Student: The target is a KOW domain-containing protein from Bilateria: LTMKFNKMVTSSRRKMMSSPLSKELRQKYNVRSMPIRKDDEVQVVRGHYKGQQVGKIVQVYRKKFVVYIERIQREKANGASVHVGIHPSKVVIVKLKIDKDRKRILDRKARSRQITDKGKHTEESVAMES

The starting design is an 89-residue minibinder: MSEEEREELVEELEGQLEAILEAIEEDPDYLNDPENVKSFVITIRGLVELSDDEIFIDILEFIIIDMSDEQLDLFLKYNEEYTEALENQ

Predicted complex (target, then binder):
Amino acid sequence: LTMKFNKMVTSSRRKMMSSPLSKELRQKYNVRSMPIRKDDEVQVVRGHYKGQQVGKIVQVYRKKFVVYIERIQREKANGASVHVGIHPSKVVIVKLKIDKDRKRILDRKARSRQITDKGKHTEESVAMES
Amino acid sequence: MSEEEREELVEELEGQLEAILEAIEEDPDYLNDPENVKSFVITIRGLVELSDDEIFIDILEFIIIDMSDEQLDLFLKYNEEYTEALENQ
Repeated sequence: LTMKFNKMVTSSRRKMMSSPLSKELRQKYNVRSMPIRKDDEVQVVRGHYKGQQVGKIVQVYRKKFVVYIERIQREKANGASVHVGIHPSKVVIVKLKIDKDRKRILDRKARSRQITDKGKHTEESVAMES
Repeated sequence: MSEEEREELVEELEGQLEAILEAIEEDPDYLNDPENVKSFVITIRGLVELSDDEIFIDILEFIIIDMSDEQLDLFLKYNEEYTEALENQ
């Protein structure tokens, strides 16, 4: 039974391509991570391309499980610039591009956290804890 | 409850959860039926509270994300009833 559950969760997480949210966003939405999307603004916090600059996601390449970030490129031998693929775990989302579908996901993830905190939090109680 | 009793209950709930997840996968309207939602609440709350494995928290999140608004409202109703029943013991 445990092996089936692990396979289900691993497969679902693999397809989602999620990145952690910044501290500010985690406090604002009560959500730790979100599936990363084009036009989200991120900061690379791990790896060779770690930096303080915020860059916009220009493409999510699900087959290779990487994202391409504006202005993060490398030079090929022939002199052409190409985007560097960066794993979602190495970036932090600092600004979410918001639309109706993302608000729905944010709400659902926040509610799931309330349930797993042993189910007794109200909106008033959560606000007081901040 | 003894550790042996806890482990036996967790195994029973895991079997129930597997059946529920298979039913949800096969029928997107499975959680429109209040009795099915009530069974899911009892099963998943029991596992989240009794099991040492955090995987059940992840499973709940994935199901919550995919619910319709009506299914979620129904889940939240029975989740509150479950919590109240525990407090009234």

Where do they meet?

Tutor: On two mostly helical stretches of the target. One offers hydrophobic F5 and V9, flanked by K4 and R13, and meets binder helices 1 and 3. The other offers basic R104, R108 and K109, followed by I115 and T116, and meets mainly helices 3 and 4. Structures and outcomes here are all computed, with no assay behind them. Each mutant is compared with the parent sequence, the best design so far.

Student: What happens with I64L and L72Y? Binder I64 and L72 both lie against target R108, and the I64 backbone hydrogen-bonds to it.

Tutor: The pair is predicted to diminish binding sharply. No reliable complex emerges, so there are no new contacts to read. Packing around R108 may be disturbed, but neither mutation can be singled out.

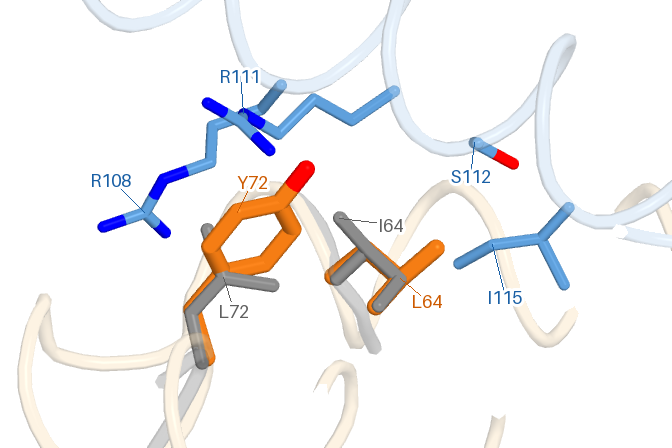
I64L and L72Y, overlaid on the parent's pose near target R108 and I115, with old side chains gray, new ones orange and target residues blue. Here and below, any dashes link polar atoms that lie close in one sampled model; the text goes by what most predictions agree on, which may be fewer bonds.

Student: And E61Y with F62I, in helix 3? E61 forms a salt bridge with target K109, while F62 covers V9, S12, R13 and M16.

Tutor: Predicted binding falls steeply, and the binder's placement becomes uncertain. Tyrosine cannot replace the negative charge facing K109, a plausible cost, though F62I could contribute.

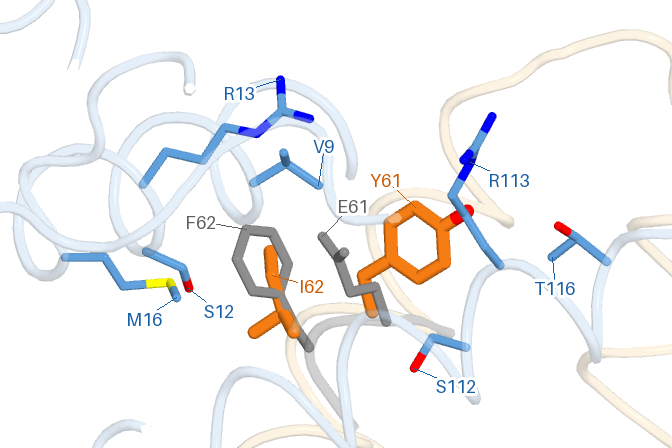
F62I and E61Y, with target V9, R13, M16 and S112.

Student: What about R45S and S68E? Helix 2's R45 grazes target I115 and K118, and loop residue S68 grazes R104 and R108.

Tutor: Together they are predicted to diminish binding greatly, leaving no dependable pose. Such faint original contacts don't explain the loss.

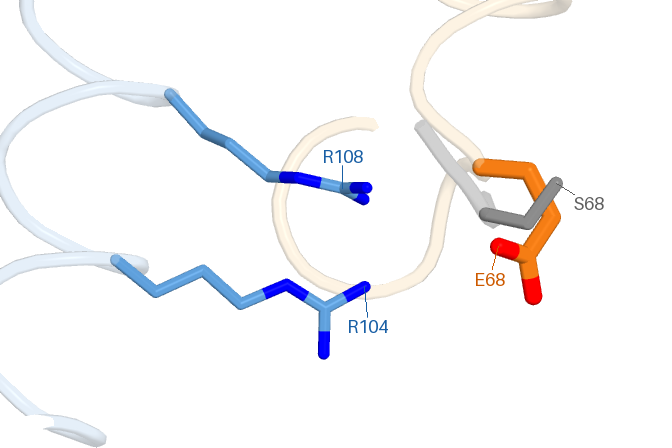
S68E beside target R104 and R108.

Student: L17 in helix 1 rests on target F5, and D69 in helix 4 pairs with R108. How do L17N and D69G fare?

Tutor: Modelled binding is far weaker, with no trustworthy arrangement of the chains. Asparagine is a polar neighbour for an aromatic ring, and glycine gives up the salt bridge, so either could be responsible.

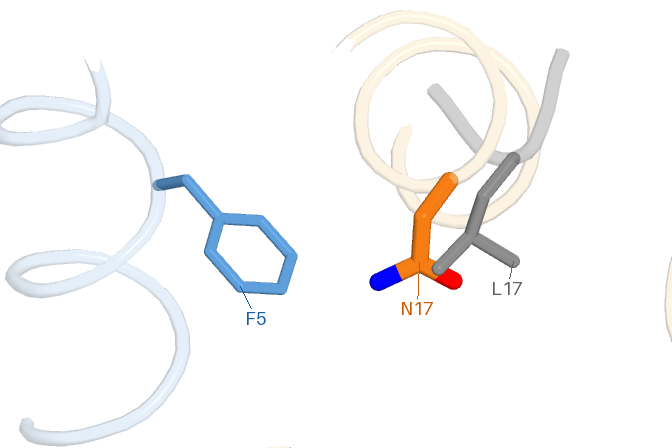
L17N beside target F5.

Student: Suppose D69 trades its R108 salt bridge through D69Y, alongside L60F, where helix 3 touches target I115.

Tutor: A large drop in binding is predicted, and docking is unresolved. Both D69 mutants remove the acid, which suggests that it matters, but each carries a second mutation. Here phenylalanine might also crowd the interface.

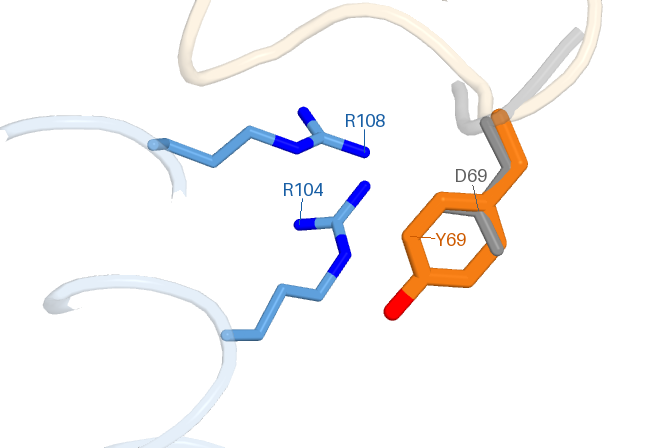
D69Y overlaid on the parent's pose, with target R104 and R108.

Student: What do D53L and L76K do? D53, in a loop, only brushes target T2, while helix 4's L76 leans on R111 and I115.

Tutor: They are predicted to diminish binding heavily, with no credible pose. Lysine would put a positive charge by R111 and a hydrophobic patch, probably a poor match, although the effect of D53L can't be separated.

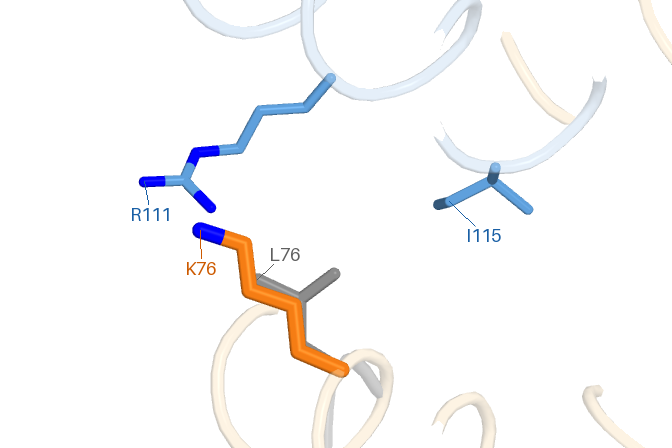
L76K overlaid on the parent's pose, with target R111 and I115.

Student: How about S68R alone, at the serine that skims target R104 and R108?

Tutor: Predicted binding is essentially unchanged. The arginine also just skims them, so its charge presumably stays far enough away to matter little.

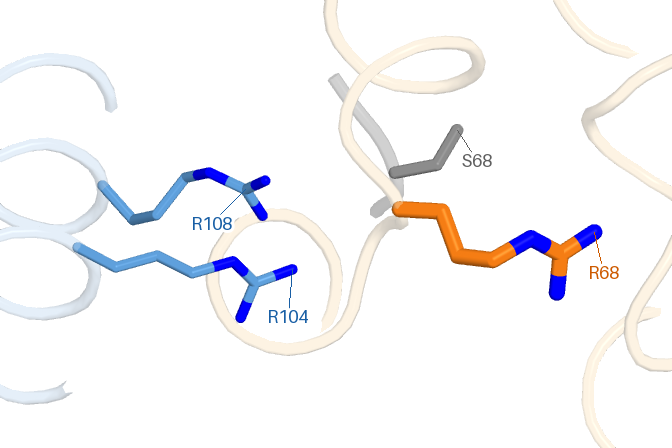
S68R beside target R104 and R108.

Student: And F56V? That helix 3 phenylalanine sits against target F5.

Tutor: This single mutation is predicted to diminish binding sharply. V56 touches target L1 instead, and binder I55 likewise leaves F5 for L1. Valine is hydrophobic too, but seems too small to replace the ring in the cluster around F5.

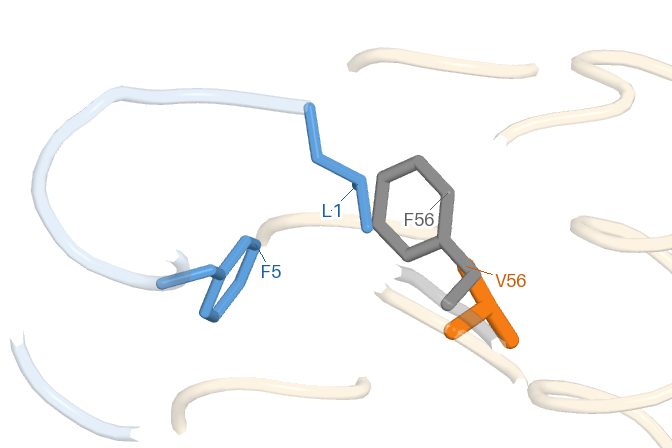
F56V with target L1 and F5.

Student: What if F62V is combined with L72Y? F62 spans target V9, S12, R13 and M16, and L72 contacts R108.

Tutor: That is predicted to boost binding, and the mutant becomes the parent sequence. V62 sits on M8 and S12, while Y72 keeps the R108 contact. Binder E61 gains a salt bridge to R13, R45 settles on I115 and L60 reaches S112, although a few contacts with K4, M8 and V9 fade. Perhaps the smaller valine lets helix 3 reseat, but the credit belongs to the pair. Since tyrosine is tolerated here, I64L looks the likelier culprit in the first mutant.

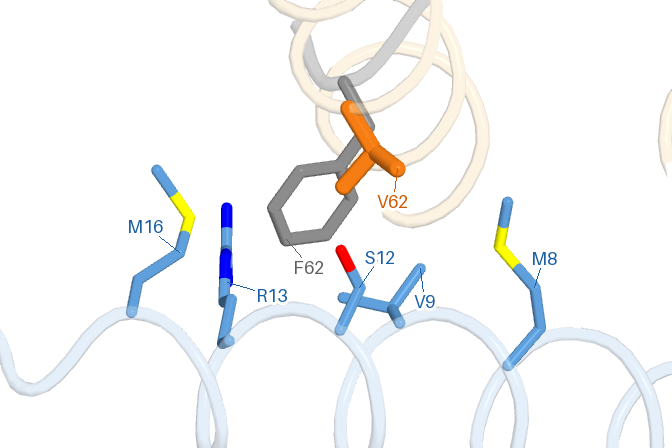
F62V with target M8, V9, S12, R13 and M16.

Student: In this parent, binder E18 forms a salt bridge with target K4, and E61 with R13 and K109. What comes of E18K and E61N?

Tutor: Binding is expected to be much weaker. K18 touches F5 but brings like charge close to K4, and N61 retains only S112. Binder E22 picks up a bridge to K4, apparently too little to offset the repulsion and the lost charge pairs.

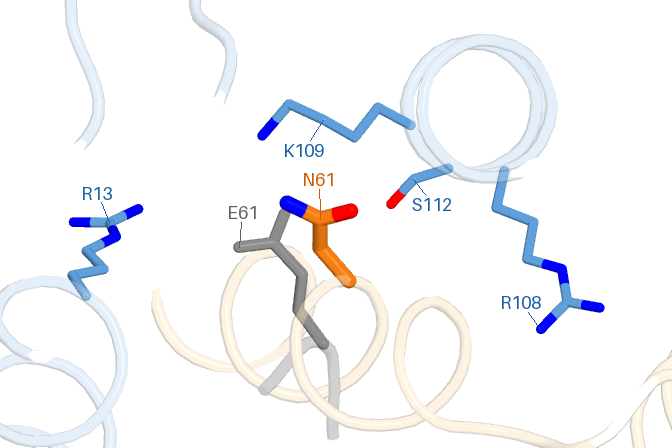
E61N with target R13, K109 and S112.

Student: And E61Y with I64D? E61 holds those two bridges, and I64 meets target R108 through both packing and a backbone hydrogen bond.

Tutor: The prediction is a steep loss of binding, without a settled pose. An acid near R108 might sound attractive, but aspartate sacrifices hydrophobic packing while tyrosine removes the charge at 61. Either may be at fault.

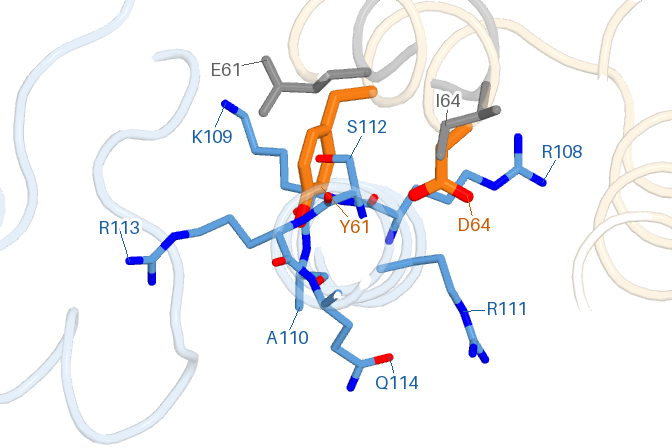
E61Y and I64D overlaid on the parent's pose, with target R108, K109 and S112.

Student: What of E61K, again between target R13 and K109, plus M67L? Loop residue M67 hydrogen-bonds to R104 and R108 through its backbone.

Tutor: These are predicted to diminish binding severely, and no convincing complex forms. Lysine probably repels its basic neighbours. Every E61 replacement has fared badly, though always with a companion mutation.

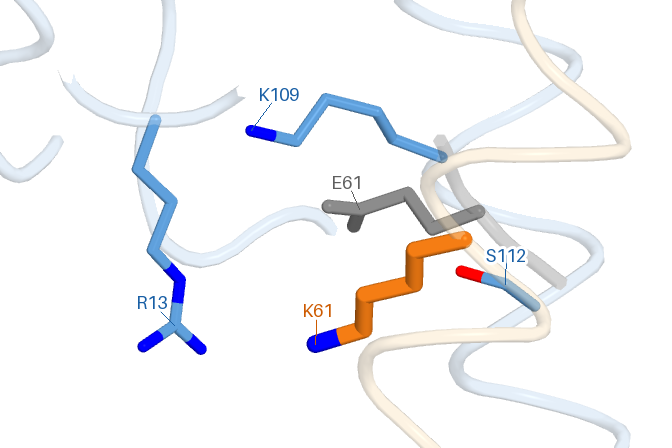
E61K with target R13, K109 and S112.

Student: How does L60Q do? The leucine now nestles against target S112 and I115.

Tutor: Computed binding drops a long way, and the pose is indeterminate. A polar amide likely suits I115 poorly. Considering the L60F mutant too, this spot may want leucine's shape as well as its hydrophobicity.

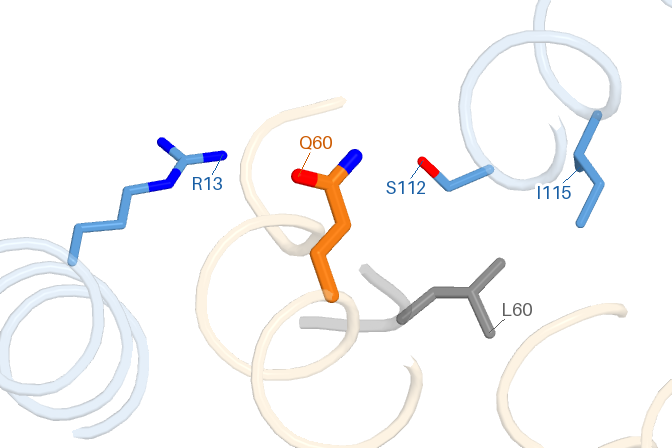
L60Q overlaid on the parent's pose, with target S112 and I115.

Student: And M67D, where the binder's backbone engages target R104 and R108?

Tutor: By itself it is predicted to diminish binding greatly, with no firm placement. Aspartate has the same backbone groups, so the contacts don't explain this. Methionine may help hold the loop in shape.

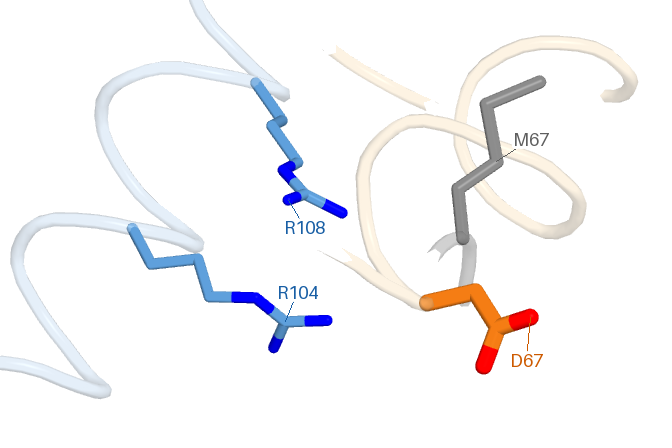
M67D with target R104 and R108.

Student: What does I57P do? I57, early in helix 3, touches target T116.

Tutor: It is predicted to boost binding, so it joins F62V and L72Y in the parent sequence. P57 still touches T116. Binder F75 and N79 gain contact with I115 and E22 pairs with K4, while E14 leaves L1. Proline often fits a helix's first turn, and its rigidity may steady this one.

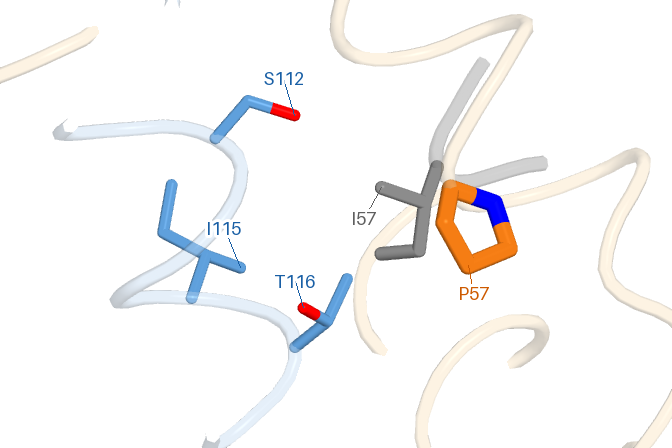
I57P with target S112, I115 and T116.

Student: What about N79T and T83D in helix 4? N79 contacts target I115, while T83 has no consistent partner.

Tutor: The modelled affinity hardly moves, so the parent stays. T79 keeps I115, and D83 forms a salt bridge with target K118. A charge pair at the rim may add little because water competes for it.

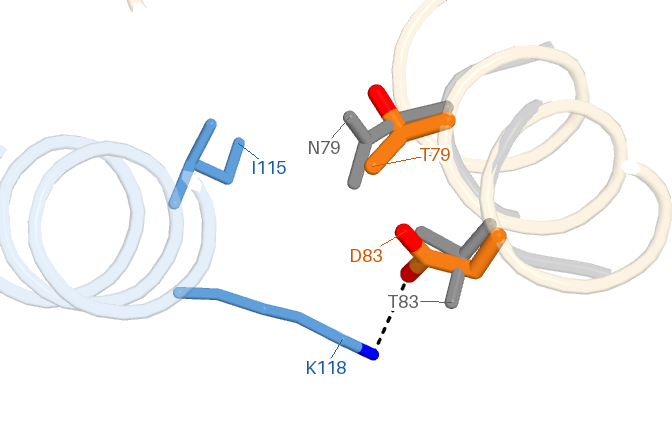
N79T and T83D with target I115 and K118.

Student: And V48I with T83V? Helix 2's V48 touches target T116, and T83 has no lasting contact.

Tutor: Predicted binding holds about level, and neither is kept. I48 only brushes T116 and V83 finds no regular partner, suggesting that both positions are peripheral.

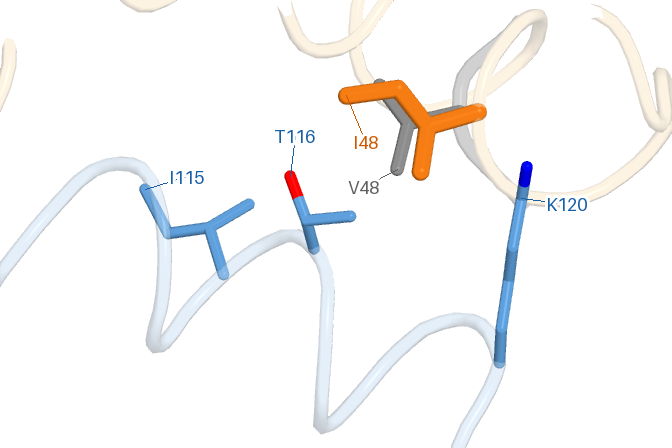
V48I with target I115, T116 and K120.

Student: Which design comes out best overall?

Tutor: The one carrying I57P, F62V and L72Y: MSEEEREELVEELEGQLEAILEAIEEDPDYLNDPENVKSFVITIRGLVELSDDEIFPDILEVIIIDMSDEQYDLFLKYNEEYTEALENQ

It is predicted to bind far better than the start, with a confidently modelled interface in which Y72 also hydrogen-bonds to target D107.

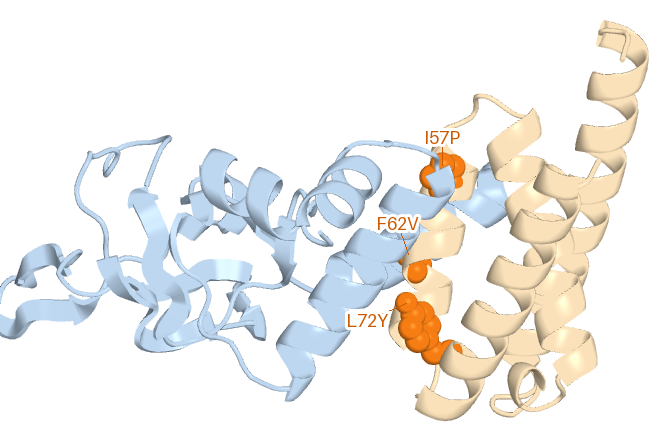
The final complex, with the target pale blue, the binder pale orange and side chains that differ from the start as orange spheres.

Student: So what does this target want from a binder?

Tutor: The predictions favor hydrophobic cover on two patches. Target F5 is surrounded by binder L17, L21, I55, F56 and I59, with the clearest evidence for the large ring at 56. Target I115 is met by L60 and F75, with L76 nearby on R111.

Around these, they favor acids facing basic target residues: E18 and E22 at K4, D58 and E61 at R13, E61 at K109, and D69 at R108, although that evidence comes from contacts and paired mutations. The binder backbone at 64, 65 and 67 hydrogen-bonds to R108, and keeping I64 and M67 looks prudent. Proline at 57 is favored, as is valine at 62 together with tyrosine at 72.

They argue against shrinking F56, making L60 polar, putting aspartate at 67, or placing lysine opposite the target's positive charges. Extra charge at the rim, such as R68 or D83, brings no clear predicted gain.